The binder covers a largely helical patch on a type IV restriction endonuclease Mrr domain-containing protein from Catenulispora. One helical stretch of the target presents Tyr75, Leu79 and Arg80, followed by a loop through Met82, Lys83 and Gly84. Another presents Glu108, Ser111, Ala112 and Leu113.

Target sequence: MSDALMWSPNNGSGSEATVVEVFSKWLAEQGWELTRLPAHGDYPDIDARHPDGRRLVVEAKGFTRDSSTDLDAGYGQLLRRMKGEPATTYALVVAGTVVRFAQRVPSEVRSALGISLYTVDFTGKVALVDGSPL

The binder is a nanobody (VHH), which starts as: DVQLVESGGGLVQPGGSLRLSCAASGDVSSIRLMGWYRQAPGKQRELVATIQIFGTTKYADSVKGRFTISRDNAKNTVYLQMNSLRPEDTAVYYCNAIAVTESGFLSEYWGQGTLVTVSS

Co-folded model of the target and the binder:
Amino acid sequence: MSDALMWSPNNGSGSEATVVEVFSKWLAEQGWELTRLPAHGDYPDIDARHPDGRRLVVEAKGFTRDSSTDLDAGYGQLLRRMKGEPATTYALVVAGTVVRFAQRVPSEVRSALGISLYTVDFTGKVALVDGSPL
Amino acid sequence: DVQLVESGGGLVQPGGSLRLSCAASGDVSSIRLMGWYRQAPGKQRELVATIQIFGTTKYADSVKGRFTISRDNAKNTVYLQMNSLRPEDTAVYYCNAIAVTESGFLSEYWGQGTLVTVSS
Repeated sequence: MSDALMWSPNNGSGSEATVVEVFSKWLAEQGWELTRLPAHGDYPDIDARHPDGRRLVVEAKGFTRDSSTDLDAGYGQLLRRMKGEPATTYALVVAGTVVRFAQRVPSEVRSALGISLYTVDFTGKVALVDGSPL
Repeated sequence: DVQLVESGGGLVQPGGSLRLSCAASGDVSSIRLMGWYRQAPGKQRELVATIQIFGTTKYADSVKGRFTISRDNAKNTVYLQMNSLRPEDTAVYYCNAIAVTESGFLSEYWGQGTLVTVSS
């Protein structure tokens, strides 16, 4: 971390806020309408609806000093929001620099849980790691 | 905490059937996924089947069409109906649950295992 790349929140290095911003723009470009969420309360990082009736609920995680714990919490947050609603899918969106912590939950388990995994890299590119494409 | 108790294992001839049961107790409202894994001697444990809290099921390719996972919510019990059993299905079968704690973290729970032997 320290000798090859300098971590910085200002260079798009994968802060949670940056992950949310990039993924939100990517969703909007594909016709998703983002629900305005209150700044305070127990809300997902992104709640999006598509004109075709689909809903997407997203937890985003960026790079932090305790990324392993943060990624585990992201799964818990998503699972607590699952209420059996029709046409609703769930995604965990992470900075590419921390994706390996999300992958501590194996892909077959993530699939069984109904959670898609995406990355956002420092160039702003969004990639599906596994799960259902939008 | 969640406790899982398996039952239903035993010796069966090839082509036979068995039904495994996994009873969950404790903080069962926290459970989001239940499933079965199996481990044959000298092999890695493998996922066999899962069922989500809202009913969605998934199966390993090796058991599709032969095994069926189901759940009785009133009894907090998950079943694995195993039909057309083959010698390669011989393994210890483990029940597994994934739950979300009050703190919002994933917890994984395992049963003690029940032996299934498919042999003439």

Numbering is sequential along each chain and follows no antibody scheme. All structures and binding outcomes here are computational estimates, and none has been measured. Each candidate is made from the best design so far, called the template, and compared with it. Mutations are always in the binder.

## Candidate 1: L33F + G104N

Leu33 in CDR1 rests against target Ala112 and Leu113, while Gly104 in CDR3 grazes target Asp72, Ala73, Gly76 and Arg80. The candidate ranks far lower. It cannot be placed reliably on the target. Phenylalanine may be too bulky for position 33, though G104N could also contribute.

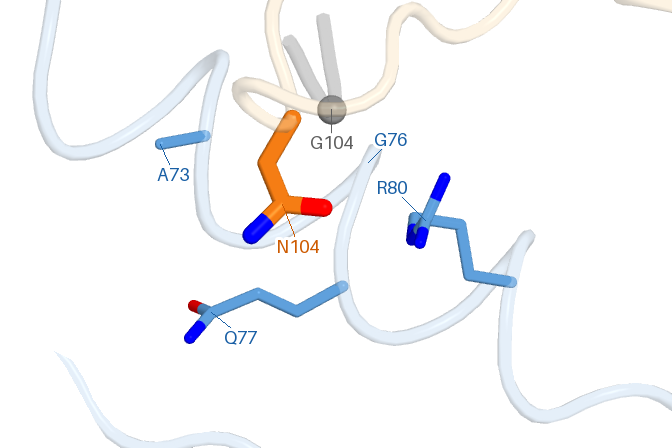
G104N near target Ala73, Gly76 and Arg80, with the old side chain gray, the new one orange and target residues blue, as in all close-ups. These views use one predicted model apiece and draw its polar contacts as dashes; only those that persist from model to model count as bonds in the text.

## Candidate 2: L33T + I98V

Both side chains shrink: Leu33 beside target Ala112 and Leu113, and CDR3 Ile98, which just reaches target Leu113. The pair is predicted to be strongly deleterious. No dependable complex emerges. Threonine's branch near the backbone may fit poorly, or valine may be too short.

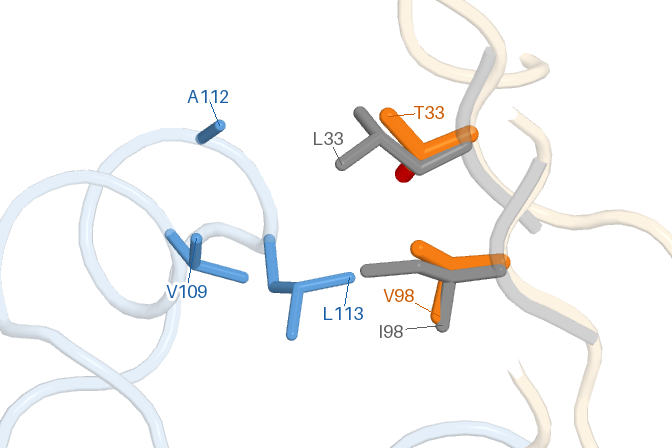
L33T + I98V laid onto the template's pose, beside target Val109, Ala112 and Leu113.

## Candidate 3: G104P + F105Y

Gly104 only skims the target, whereas its neighbor Phe105 lies against target Thr69, Asp72 and Ala73. This candidate ranks lower. Its binding geometry is uncertain. Proline could restrict CDR3 unfavorably, but the added tyrosine hydroxyl cannot be excluded as the cause.

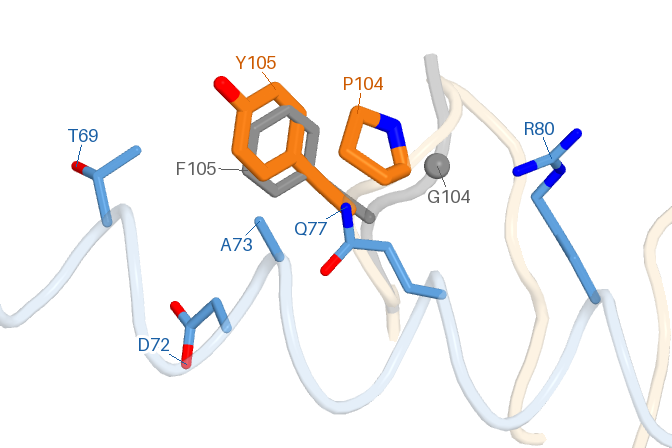
G104P + F105Y near target Thr69, Asp72, Ala73 and Arg80.

## Candidate 4: F105V + L106V

Valines replace Phe105, which meets target Thr69, Asp72 and Ala73, and Leu106, which meets target Tyr75 and Leu79. The result ranks far lower. With no trustworthy placement, one guess is that the shorter side chains give up hydrophobic contact.

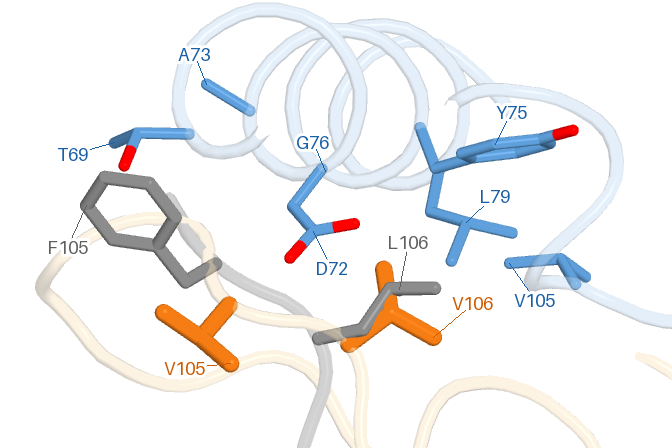
F105V + L106V beside target Asp72, Ala73, Tyr75 and Leu79.

## Candidate 5: T50P + F54N

In CDR2, Thr50 touches target Ala112, and Phe54 lies across the target loop at Met82, Lys83 and Gly84. The candidate ranks far higher and becomes the template.

Pro50 keeps the Ala112 contact, while Asn54 touches only Gly84. Binder Arg32 now meets target Met82 and hydrogen-bonds to its backbone, despite approaching the similarly charged Lys83. Binder Gln52 loses its bond to the target Leu113 backbone, and binder Lys58 its packing against target Ser111 and Ala112. A smaller, polar residue may let the binder settle closer to the loop, or proline may shape CDR2 favorably.

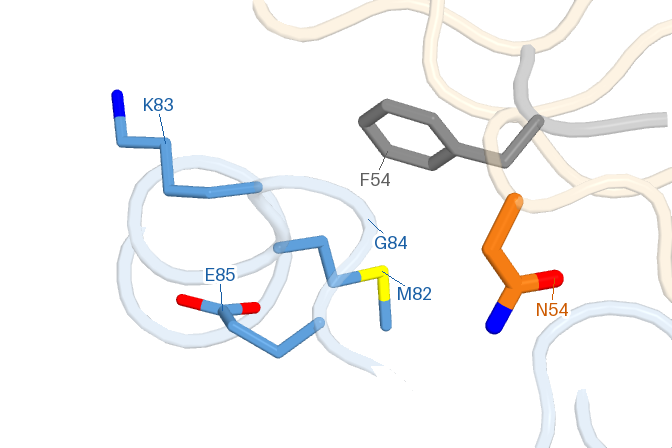
F54N beside target Met82, Lys83, Gly84 and Glu85.

## Candidate 6: L33S

Leu33, in contact with target Ala112 and Leu113, becomes serine. The mutation is predicted to be beneficial and is carried forward.

Ser33 hydrogen-bonds to the backbone of target Ala112, while binder Gln52 gives up its own bond there and leans on target Leu113. Binder Ile53 gains contact with target Met82, and binder Leu106 with target Val109. Removing bulk at position 33 probably lets the surrounding surfaces close together.

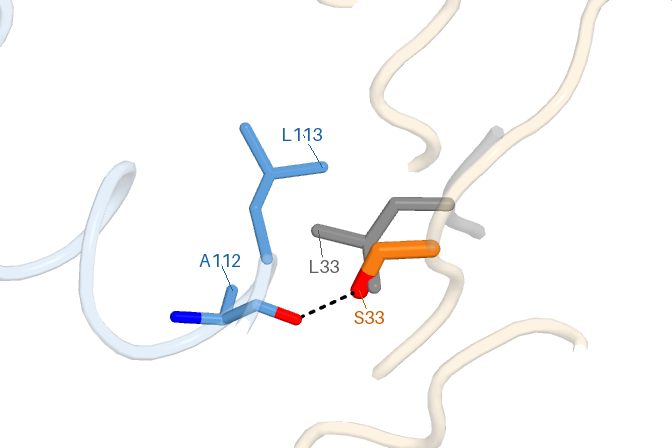
L33S beside target Ala112 and Leu113.

## Candidate 7: V100Y + L106Y

In CDR3, Val100 and Leu106 both touch target Leu79, and Leu106 also reaches target Tyr75 and Val109. The double tyrosine ranks far lower. It has no reliably modelled pose. Two large rings may overcrowd the space around Leu79.

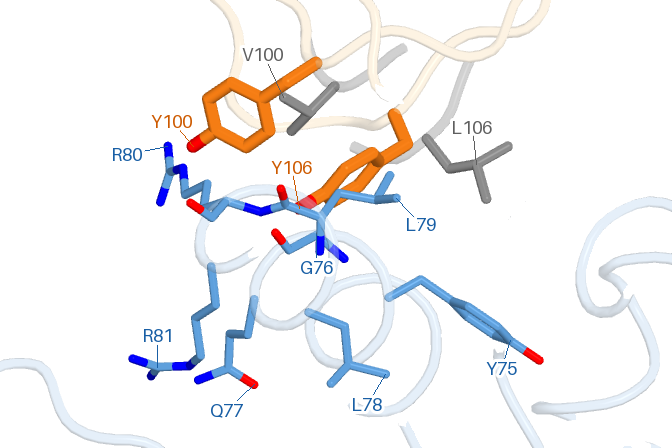
V100Y + L106Y laid onto the template's pose, near target Tyr75, Leu79 and Arg80.

## Candidate 8: N54F + V100Y

In the template, Asn54 touches target Gly84 and hydrogen-bonds to the backbone of target Glu85, while Val100 sits on target Leu79. These mutations are predicted to be strongly deleterious. The new contacts are unresolved, but a phenylalanine side chain cannot make that hydrogen bond, and tyrosine may crowd the helix.

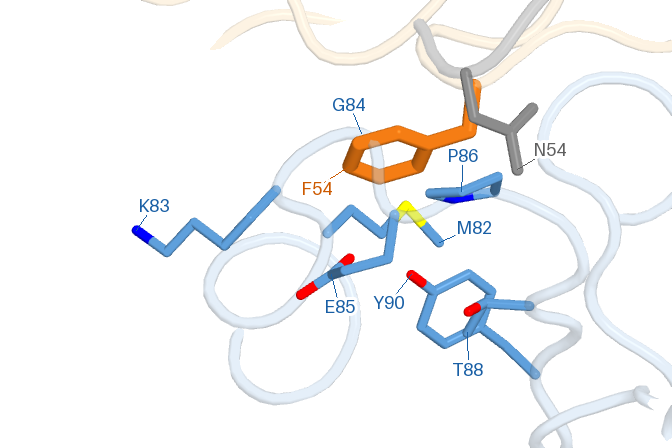
N54F laid onto the template's pose, near target Lys83, Gly84 and Glu85.

## Candidate 9: N54F + L106Y

Aromatic residues replace Asn54, at target Gly84 and Glu85, and Leu106, at target Tyr75, Leu79 and Val109. The candidate ranks far lower. No convincing complex is predicted. Since every pairing of N54F, V100Y and L106Y fares badly, no single one of them explains all the losses.

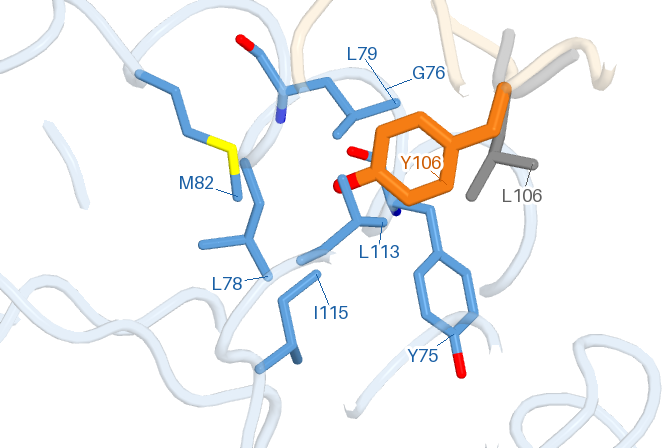
L106Y laid onto the template's pose, near target Tyr75, Leu79 and Leu113.

## Candidate 10: R32F + V100W

Arg32 in CDR1 lies against target Leu79 and Met82 and hydrogen-bonds to both backbones. Binder Val100 also touches Leu79. The prediction for this pair is strongly deleterious. Its placement is unclear, but losing arginine's hydrogen bonds and forcing in a large indole are both plausible causes.

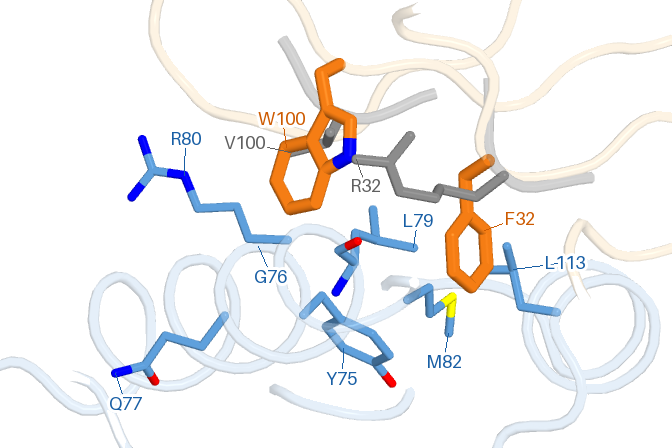
R32F + V100W laid onto the template's pose, near target Leu79, Arg80 and Met82.

## Candidate 11: S33A + G104T

Ser33 bonds to the backbone of target Ala112, and Gly104 lightly brushes target Gly76 and Arg80. Ranking higher, this candidate becomes the template.

Ala33 trades the hydrogen bond for nonpolar contact with target Leu113. The backbones of binder Thr104 and Thr101 now hydrogen-bond to target Arg80, which binder Val100 also touches. The gain may come from either site, but small size appears to matter more than a hydroxyl at position 33.

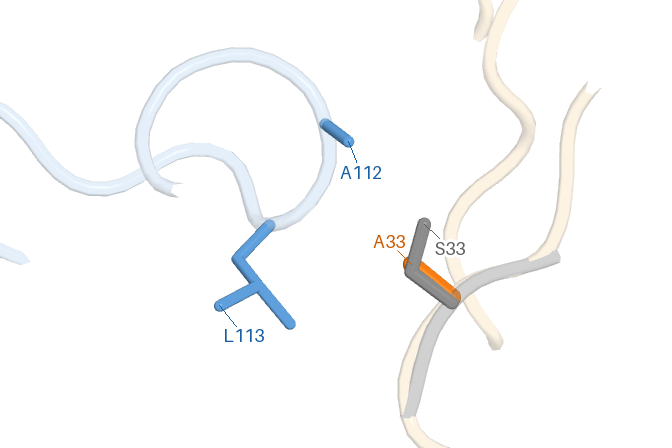
S33A beside target Ala112 and Leu113.

## Candidate 12: I53V + E108I

Ile53 spans target Met82, Lys83 and Gly84, while the binder's Glu108, in CDR3, scarcely reaches target Val109. The pair is predicted to be neutral, so the template stays. Val53 retains only the Met82 contact, and Ile108 remains peripheral. A new bond from binder Asn54 to the target Thr88 backbone may offset the lost packing.

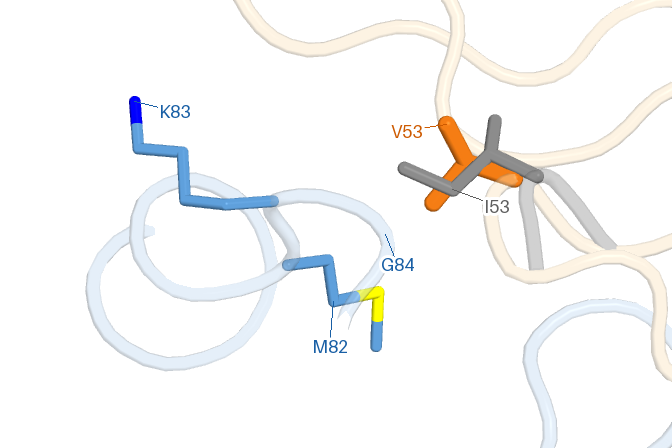
I53V beside target Met82, Lys83 and Gly84.

## Candidate 13: N54D + A99S

Asn54 meets target Gly84 and bonds to the Glu85 backbone, and CDR3 Ala99 has marginal contact with target Leu79. This candidate ranks far lower.

Asp54 still touches Gly84 but loses the hydrogen bond, while Ser99 stays marginal. Aspartate lacks asparagine's amide donor and brings negative charge near target Glu85. That is a likely explanation, although A99S is not tested separately.

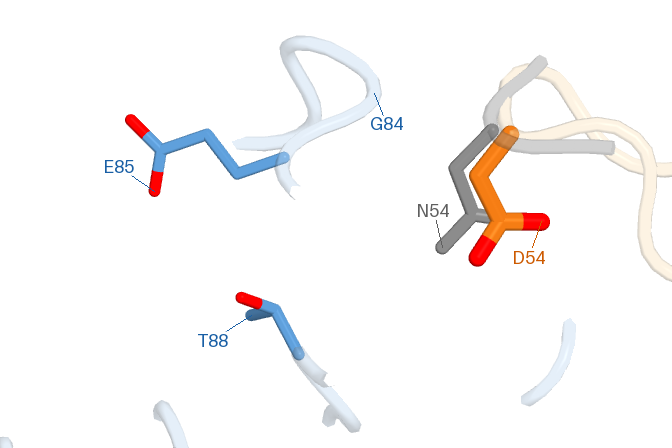
N54D beside target Gly84, Glu85 and Thr88.

## Candidate 14: I98L + L106G

Ile98 now sits against target Val109 and Leu113, and Leu106 against target Leu79, Val105 and Val109. Changing both is predicted to be strongly deleterious. The binder shifts position, and neither new residue holds a consistent contact. Removing one side chain and reshaping the other probably breaks up a hydrophobic anchor.

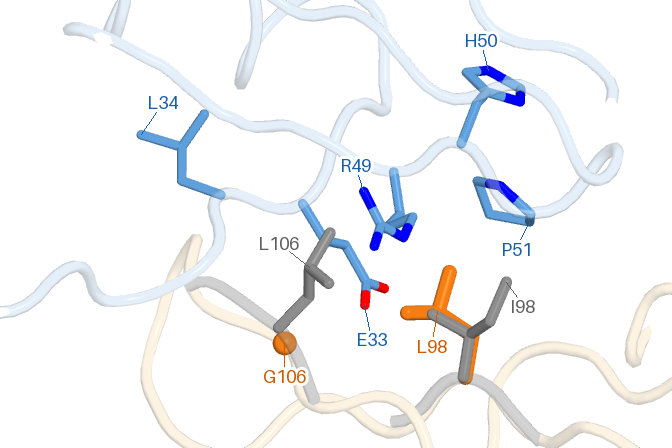
I98L + L106G with the template laid onto the candidate's pose, showing target Glu33, Leu34, Arg49, His50 and Pro51.

## Candidate 15: T104A + F105S

Thr104 bonds through its backbone to target Arg80, and Phe105 touches target Asp72. The candidate ranks higher, and both mutations join the template. Ala104 rests against Arg80, while Ser105 makes no lasting contact. The aromatic ring seems dispensable, though the contacts do not explain the gain.

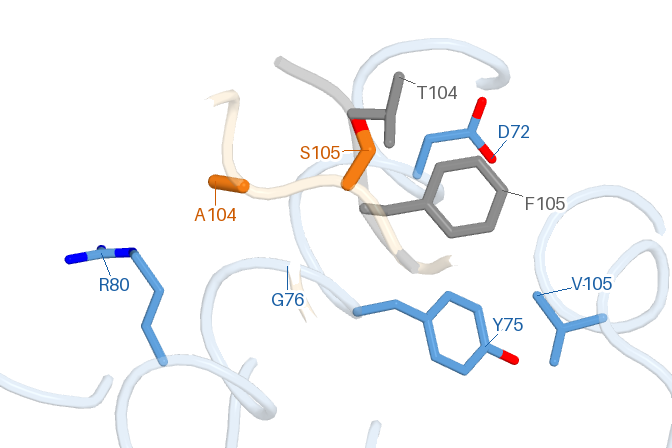
T104A + F105S near target Asp72, Gly76 and Arg80.

## Candidate 16: P50K + Q52I

Pro50 contacts target Ala112, and Gln52 contacts target Leu113. With both replaced, the design ranks far lower. Its position on the target is poorly defined. A long, charged lysine may not fit against Ala112, and branched isoleucine may substitute poorly for flexible, polar glutamine.

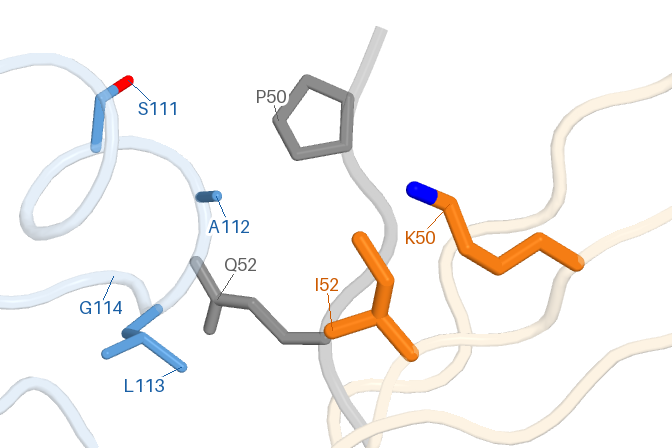
P50K + Q52I beside target Ser111, Ala112 and Leu113.

## Candidate 17: P50V + L106Y

Pro50 sits on target Ala112, and Leu106 nestles among target Tyr75, Leu79, Val105 and Val109. The combination is predicted to be deleterious.

Val50 keeps its contact, but Tyr106 holds only Val105 and Val109. Binder Gln52 and Lys58 gain hydrogen bonds to target Ser111. Meanwhile, binder Asn54 loses its bond to target Glu85, and binder Leu47 and Ile53 part from target Glu108 and Lys83, respectively. Tyrosine may bridge the helices less well than leucine, though losing proline could also unsettle CDR2.

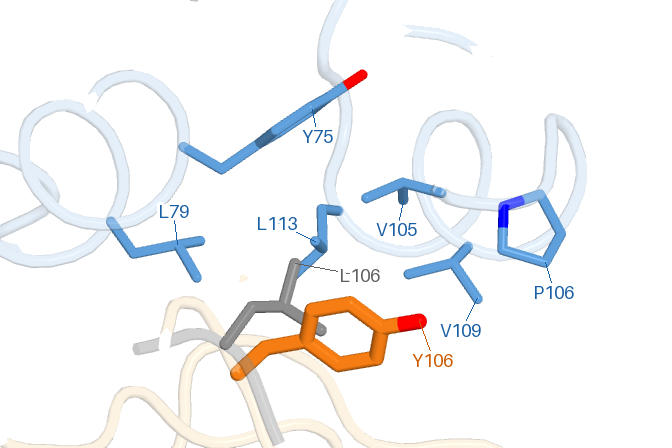
L106Y among target Tyr75, Leu79, Val105 and Val109.

## The resulting design

Candidate 15 is the best overall. It carries L33A + T50P + F54N + G104A + F105S, ranks far higher than the start, and has a confidently predicted interface.

Final sequence: DVQLVESGGGLVQPGGSLRLSCAASGDVSSIRAMGWYRQAPGKQRELVAPIQINGTTKYADSVKGRFTISRDNAKNTVYLQMNSLRPEDTAVYYCNAIAVTESASLSEYWGQGTLVTVSS

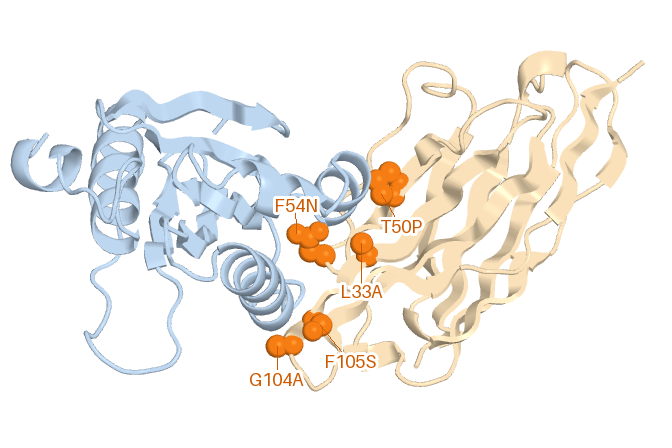
The whole final complex, with the target pale blue, the binder pale orange and side chains that differ from the start as orange spheres.

## What this target wants from a binder

The predictions favor medium-sized aliphatic side chains on the target's helices. Binder Leu106 bridges target Tyr75, Leu79, Val105 and Val109, binder Ile98 covers target Val109 and Leu113, and binder Val100 meets target Leu79.

Opposite target Ala112 and Leu113, they favor a very small residue, alanine or serine, at binder position 33, the only position tested by a lone mutation. Binder Pro50 and Gln52 share this patch, flanked by binder Leu47 on target Glu108 and binder Lys58 bonded to the target Ser111 backbone.

Around the target loop, the favored side chains can donate hydrogen bonds to the backbone: binder Arg32 to target Leu79 and Met82, and binder Asn54 to target Glu85. Binder Ile53 adds nonpolar contact, with valine apparently tolerated. Small residues suffice at binder positions 104 and 105.

The predictions disfavor aromatic residues at binder positions 32, 33, 54, 100 and 106, a shortened side chain at 106, aspartate at 54, lysine at 50 and proline at 104. These cautions come from paired mutations, so the share of each is an inference.